Mutating a minibinder against dihydroneopterin aldolase

The target is dihydroneopterin aldolase from Hyphomicrobiaceae.

Target sequence: MATTYSLQNILAHDASDARQRPYDRVLVRDLVLPAHIGIWSEEKGIEQRVRFTVELSVLPGAHRPGDLSSVVSYDFIIDGIREAVAAGHVLLTETLAERVAEHCLSHRRAMEVRVVVEKLDRVPGASLGCEIIRFRPHQP

Starting binder sequence: MSDGFQPRTFIVRSKKHPNEYLLVEIMHFEPDEPPVVLIQEVSADGKDRKILAVWWADTLEQALRVLEKAAEAYEADEVVEVKN

The structures and binding effects described here are model predictions, and experiments might show otherwise.

1. The first candidate mutates Leu23 to Ile on the binder's second strand, where leucine rests against target His138. Predicted affinity is essentially unchanged, and the starting design remains the baseline. Isoleucine touches the same histidine, which suggests that either branching pattern serves.

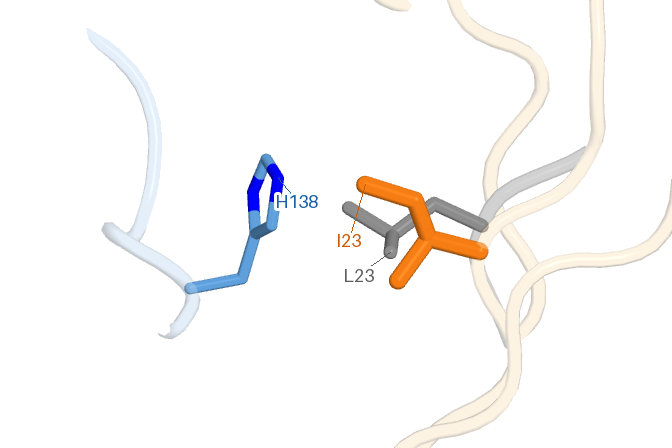
Leu23 to Ile beside target His138, with the old side chain gray, the new one orange and the target blue. Each close-up shows one of several predicted models, with close polar atoms joined by dashes; a bond that most other predictions lack is treated as absent in the text.

2. Glu25 to Lys reverses the charge of a second-strand residue that forms a salt bridge with target Arg136. The candidate is predicted to bind more weakly and is dropped. Its bound position is uncertain, but a positive charge facing arginine plausibly turns attraction into repulsion.

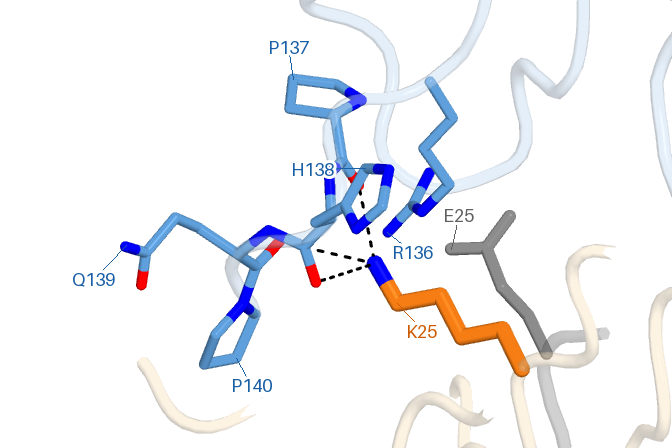
Glu25 to Lys, with target Arg136 through Pro140.

3. Met27 to Asp, on the second strand, accompanies Glu41 to Met, on the third. Met27 lies against target Leu59, while Glu41 has no lasting contact. The pair ranks lower, so the baseline stands. No reliable complex emerges. Placing a carboxylate against leucine may be costly, though the two effects cannot be separated.

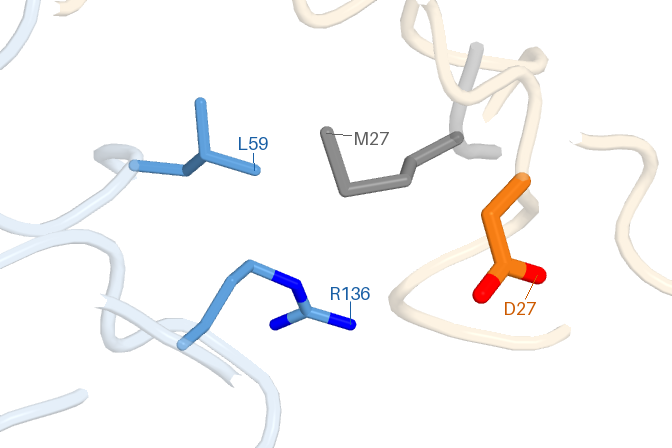
Met27 to Asp, with target Leu59 and Arg136.

4. Thr9 to Arg changes a first-strand residue with no regular partner, and Gln62 to Ile changes a helix residue that grazes target Asp17 and Ala18. Predicted affinity rises, and both mutations enter the baseline. Arg9 meets target Pro137, despite the like charge of Arg136 nearby, and Ile62 settles against target Asp17. Binder Gln40 gains a hydrogen bond to the backbone of target Arg136, while contacts with target His138 and Gln139 fade. Added packing from either mutation may explain the gain.

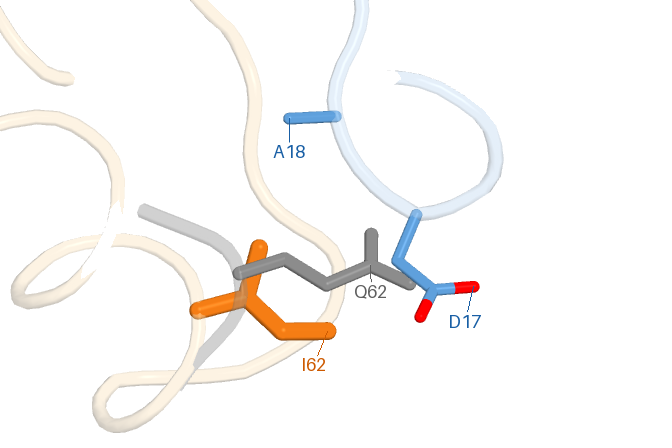
Gln62 to Ile, with target Asp17 and Ala18.

5. Gln40 to Lys and Ile62 to Tyr replace the third-strand residue bonded to target Arg136 and the helix residue touching target Asp17. This candidate is expected to be a much weaker binder and is discarded. It cannot be placed on the target with confidence. Lysine might be repelled by the arginine, or tyrosine might be too bulky for its site.

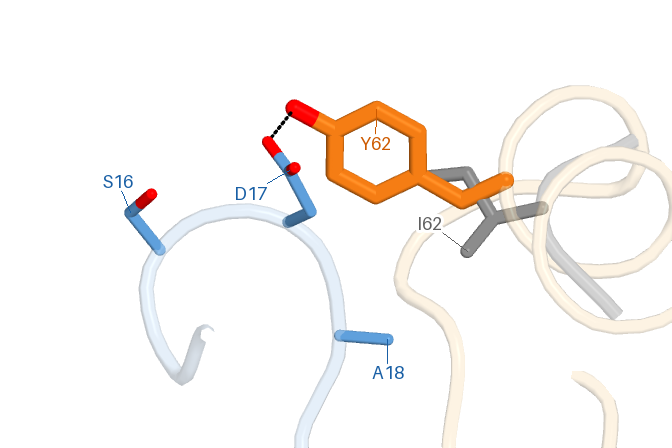
Ile62 to Tyr, with target Ser16, Asp17 and Ala18.

6. Arg49 to Gln and Trp56 to Glu both fall on the fourth strand. Arg49 touches target Phe135 and hydrogen-bonds to the backbone of Arg136. Trp56 pairs backbones with target Arg19 and covers Arg21, Pro60 and Gly61. The candidate ranks about level with the baseline, which is retained. Gln49 keeps only the Phe135 contact, and binder Gln40 also loses its hydrogen bond. Glu56 preserves the backbone pairing and forms salt bridges with target Arg19 and Arg21, perhaps offsetting the lost bonds and aromatic packing.

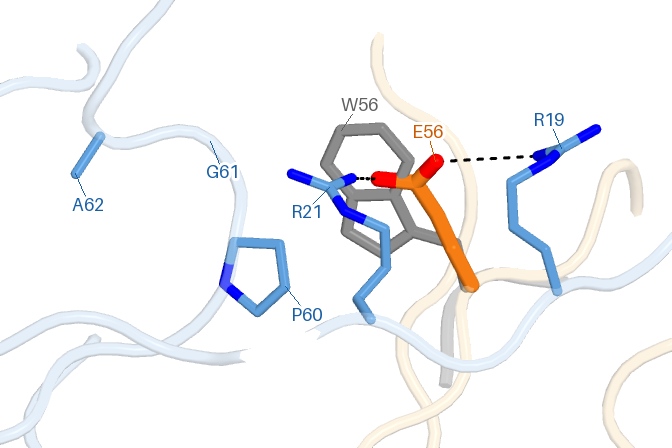
Trp56 to Glu, with target Arg19, Arg21 and Pro60 through Ala62.

7. Asp32 to Phe alters a loop residue with no stable contact in the baseline, and Ala53 to Ser alters a fourth-strand residue that brushes target Gln20. The candidate is predicted to bind more tightly and becomes the baseline. Phe32 lies against target Ala62 and Arg64, whereas Ser53 only skims target Gln8 and Gln20. Aromatic rings pack well against arginine, so the loop offers a plausible explanation, although neither mutation is tested alone.

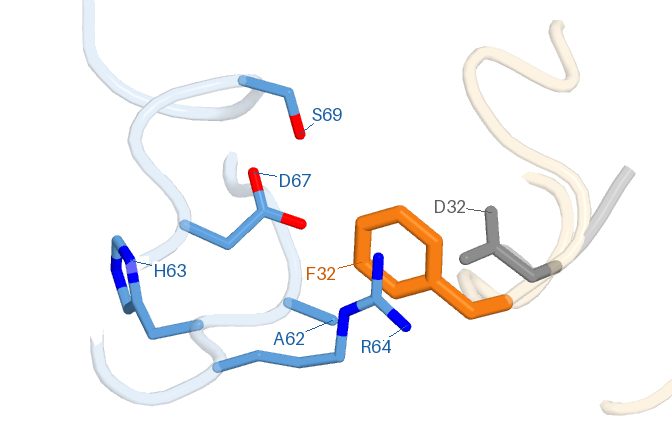
Asp32 to Phe, with target Ala62, His63, Arg64, Asp67 and Ser69.

8. Phe29 to Pro changes a loop residue that contacts target Leu59, Arg108 and Arg109 and hydrogen-bonds to Arg108 through its own backbone. Predicted affinity falls sharply, and phenylalanine stays. Proline still touches Leu59 and Arg109 but loses Arg108. The salt bridge from binder Glu30 to that arginine also disappears, as do the contacts of binder Phe32. With its constrained backbone and no amide hydrogen, proline probably reshapes the loop.

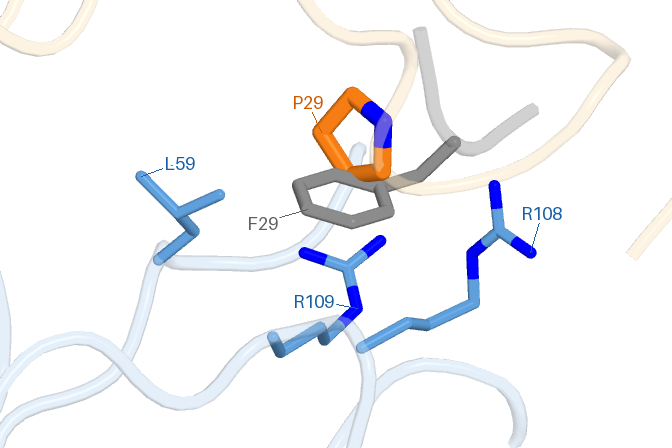
Phe29 to Pro, with target Leu59, Arg108 and Arg109.

9. Arg49 to Ile is paired with Asn84 to Val. Arg49 engages target Phe135 and the backbone of Arg136, while the binder's terminal Asn84 has no steady partner. The candidate ranks lower and is set aside. Ile49 touches target Phe135 and His138 but cannot make the side-chain hydrogen bond, and Val84 remains unengaged. A nonpolar residue may suit position 49 less well than arginine or glutamine, though Val84 could contribute.

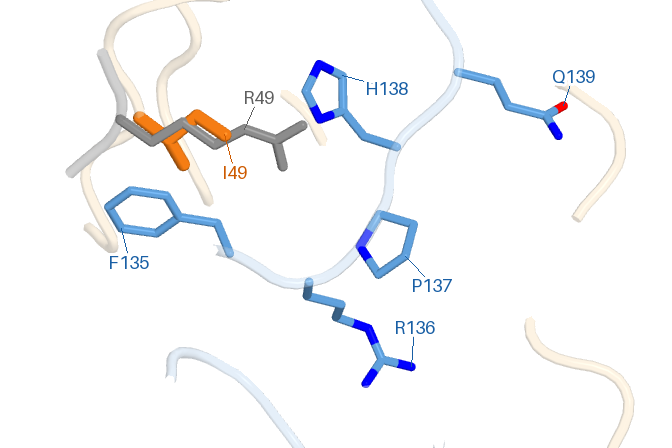
Arg49 to Ile, with target Phe135 through Gln139.

10. Arg49 to Met comes with Trp56 to Glu. Arg49 again starts against target Phe135 and Arg136, and Trp56 spans target Arg19, Arg21 and Pro60 through Ala62. Binding is predicted to be much weaker, so neither is kept. Met49 touches Phe135 and His138 without the hydrogen bond, while Glu56 trades most of the ring's packing for salt bridges to Arg19 and Arg21. Glu56 is tolerated alongside Gln49 in candidate 6, which casts suspicion on methionine, but the baselines differ.

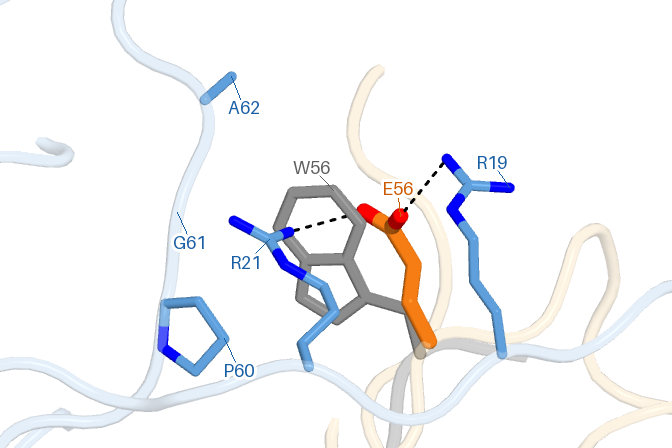
Trp56 to Glu, with target Arg19, Arg21, Pro60, Gly61 and Ala62.

11. Pro35 to Tyr mutates a third-strand residue with no persistent target contact. The candidate ranks higher and is carried forward. Tyrosine has no steady partner either, so direct contact does not explain the result. Elsewhere, binder Ile51 reaches target Glu112, and binder Trp56 hydrogen-bonds to the backbone of target Pro60. Removing proline may let the strand adopt a more favorable shape.

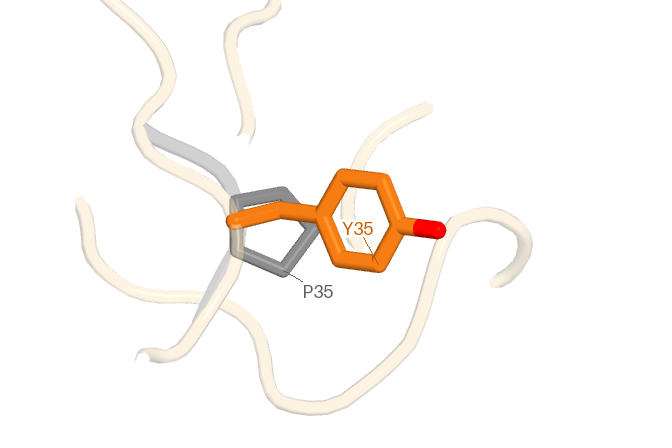
Pro35 to Tyr, with no target residue close enough to be drawn.

12. Glu25 to Tyr and Phe32 to Met replace the salt-bridge partner of target Arg136 and the ring against target Ala62 and Arg64. A much weaker binder is expected, and the baseline holds. Tyr25 packs against Arg136 and hydrogen-bonds to the target backbone there and at Pro137, while Met32 scarcely reaches Arg64. The new bonds apparently do not make up for losing both the charge pair and the aromatic packing.

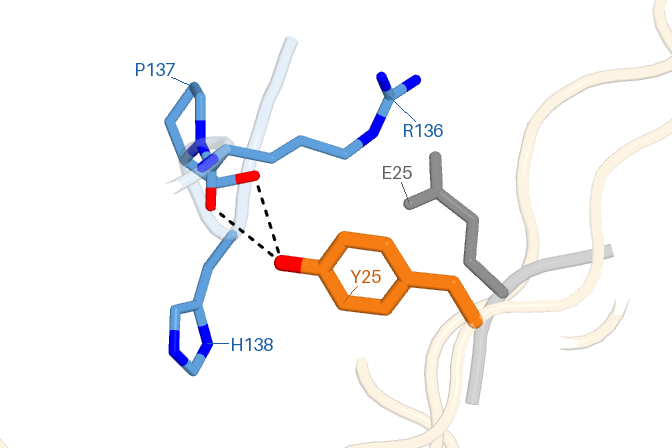
Glu25 to Tyr, with target Arg136, Pro137 and His138.

13. Gln40 to Leu exchanges the amide that hydrogen-bonds to the backbone of target Arg136 for a hydrocarbon. Predicted affinity falls, and glutamine is retained. Leu40 finds no lasting partner, and the binder's Arg9, Ile51 and Val54 lose contact with target Pro137, Phe135 and Tyr23, respectively. The bond may help seat the sheet, although candidate 6 loses it amid other changes without a net penalty.

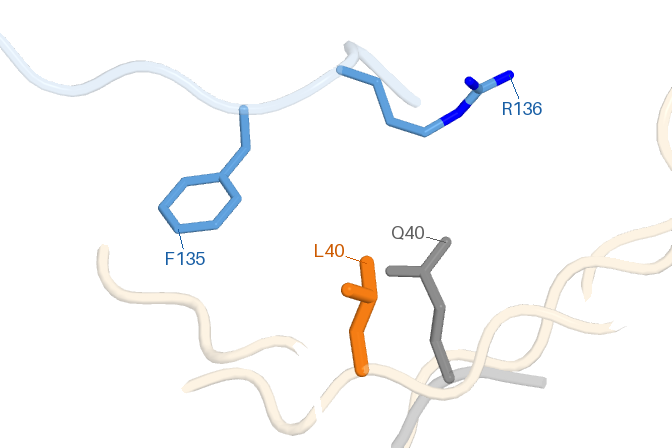
Gln40 to Leu, with target Phe135 and Arg136.

14. Glu25 to Lys is combined with Phe29 to Tyr. The glutamate pairs with target Arg136, and the phenylalanine sits against target Leu59, Arg108 and Arg109. The candidate ranks far lower and is dropped. Tyr29 preserves those contacts and adds a hydrogen bond to the backbone of Arg108, but Lys25 merely grazes target Pro140. Charge reversal is the likelier cause, since it is unfavorable by itself in candidate 2.

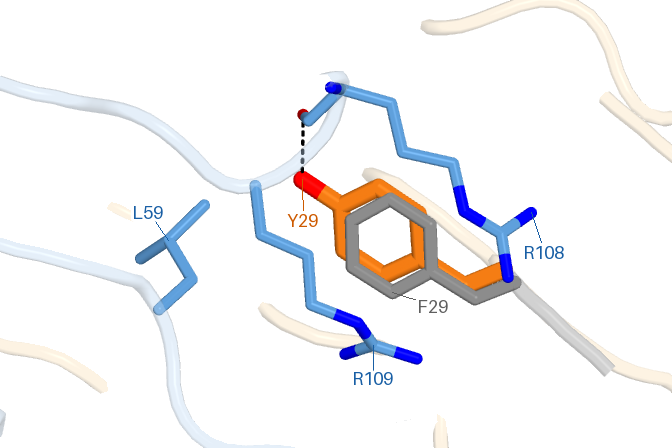
Phe29 to Tyr, with target Leu59, Arg108 and Arg109.

15. Val36 to Ile enlarges a third-strand residue that lightly touches target Leu59 and Pro60, while Arg65 to Lys changes a helix residue salt-bridged to target Asp17. The candidate is expected to be a stronger binder, and both mutations join the baseline. Ile36 packs against Leu59, and Lys65 makes no steady contact. Binder Glu30 and Phe32 reach target Ser69 and Asp67, respectively, though binder Phe29 loses its backbone hydrogen bond. Better packing may outweigh the lost polar contacts, but neither mutation is isolated.

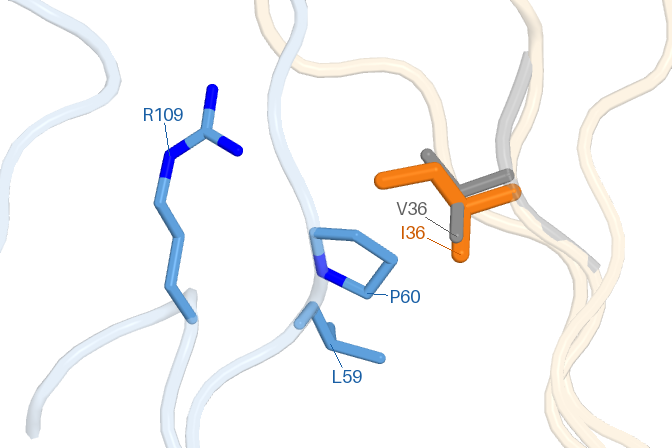
Val36 to Ile, with target Leu59, Pro60 and Arg109.

16. Ala57 to Leu enlarges a fourth-strand residue that just reaches target Asp17. The candidate is predicted to bind far more weakly, so alanine remains. Leucine gains contact with target Ala18, but the binder's Glu30, Ile51 and Ser53 lose their packing against target Ser69, Tyr23 and Gln20, respectively. The extra bulk probably shifts the binder on the target's surface.

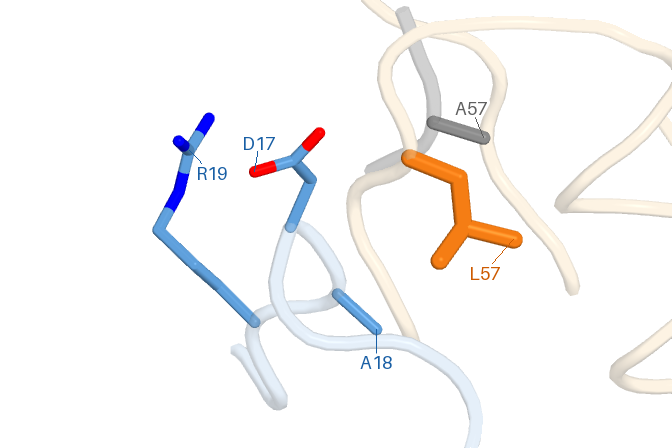
Ala57 to Leu, with target Asp17, Ala18 and Arg19.

The best design overall is candidate 15, which ranks far higher than the start and has a confidently predicted interface. It carries Thr9 to Arg, Asp32 to Phe, Pro35 to Tyr, Val36 to Ile, Ala53 to Ser, Gln62 to Ile and Arg65 to Lys.

Final binder sequence: MSDGFQPRRFIVRSKKHPNEYLLVEIMHFEPFEPYIVLIQEVSADGKDRKILSVWWADTLEIALKVLEKAAEAYEADEVVEVKN

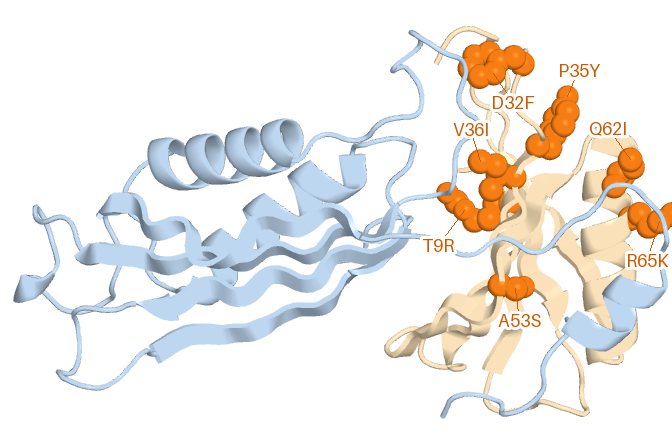
The final complex, with the target pale blue, the binder pale orange and side chains that differ from the start as orange spheres.

The predictions favor a binder whose fourth strand pairs backbones with target Arg21 and Arg19 through Val54 and Trp56, with Ile51 and Trp55 packing alongside. Target Leu59 is met by hydrophobic side chains at binder positions 27, 29, 36 and 38. Around target Arg136, the preference is for an acid at binder position 25 and hydrogen-bond donors at 40 and 49, here glutamine and arginine. Tyrosine is preferred to proline at 35, while phenylalanine at 32 and isoleucine at 36 and 62 are supported only as parts of paired mutations.

The predictions argue against lysine at 25, proline at 29, leucine at 40 and leucine's bulk at 57. With less certainty, they also disfavor an acid at 27 and nonpolar residues at 49. Against this target, a new local contact is seldom predicted to help when it displaces established packing and salt bridges together.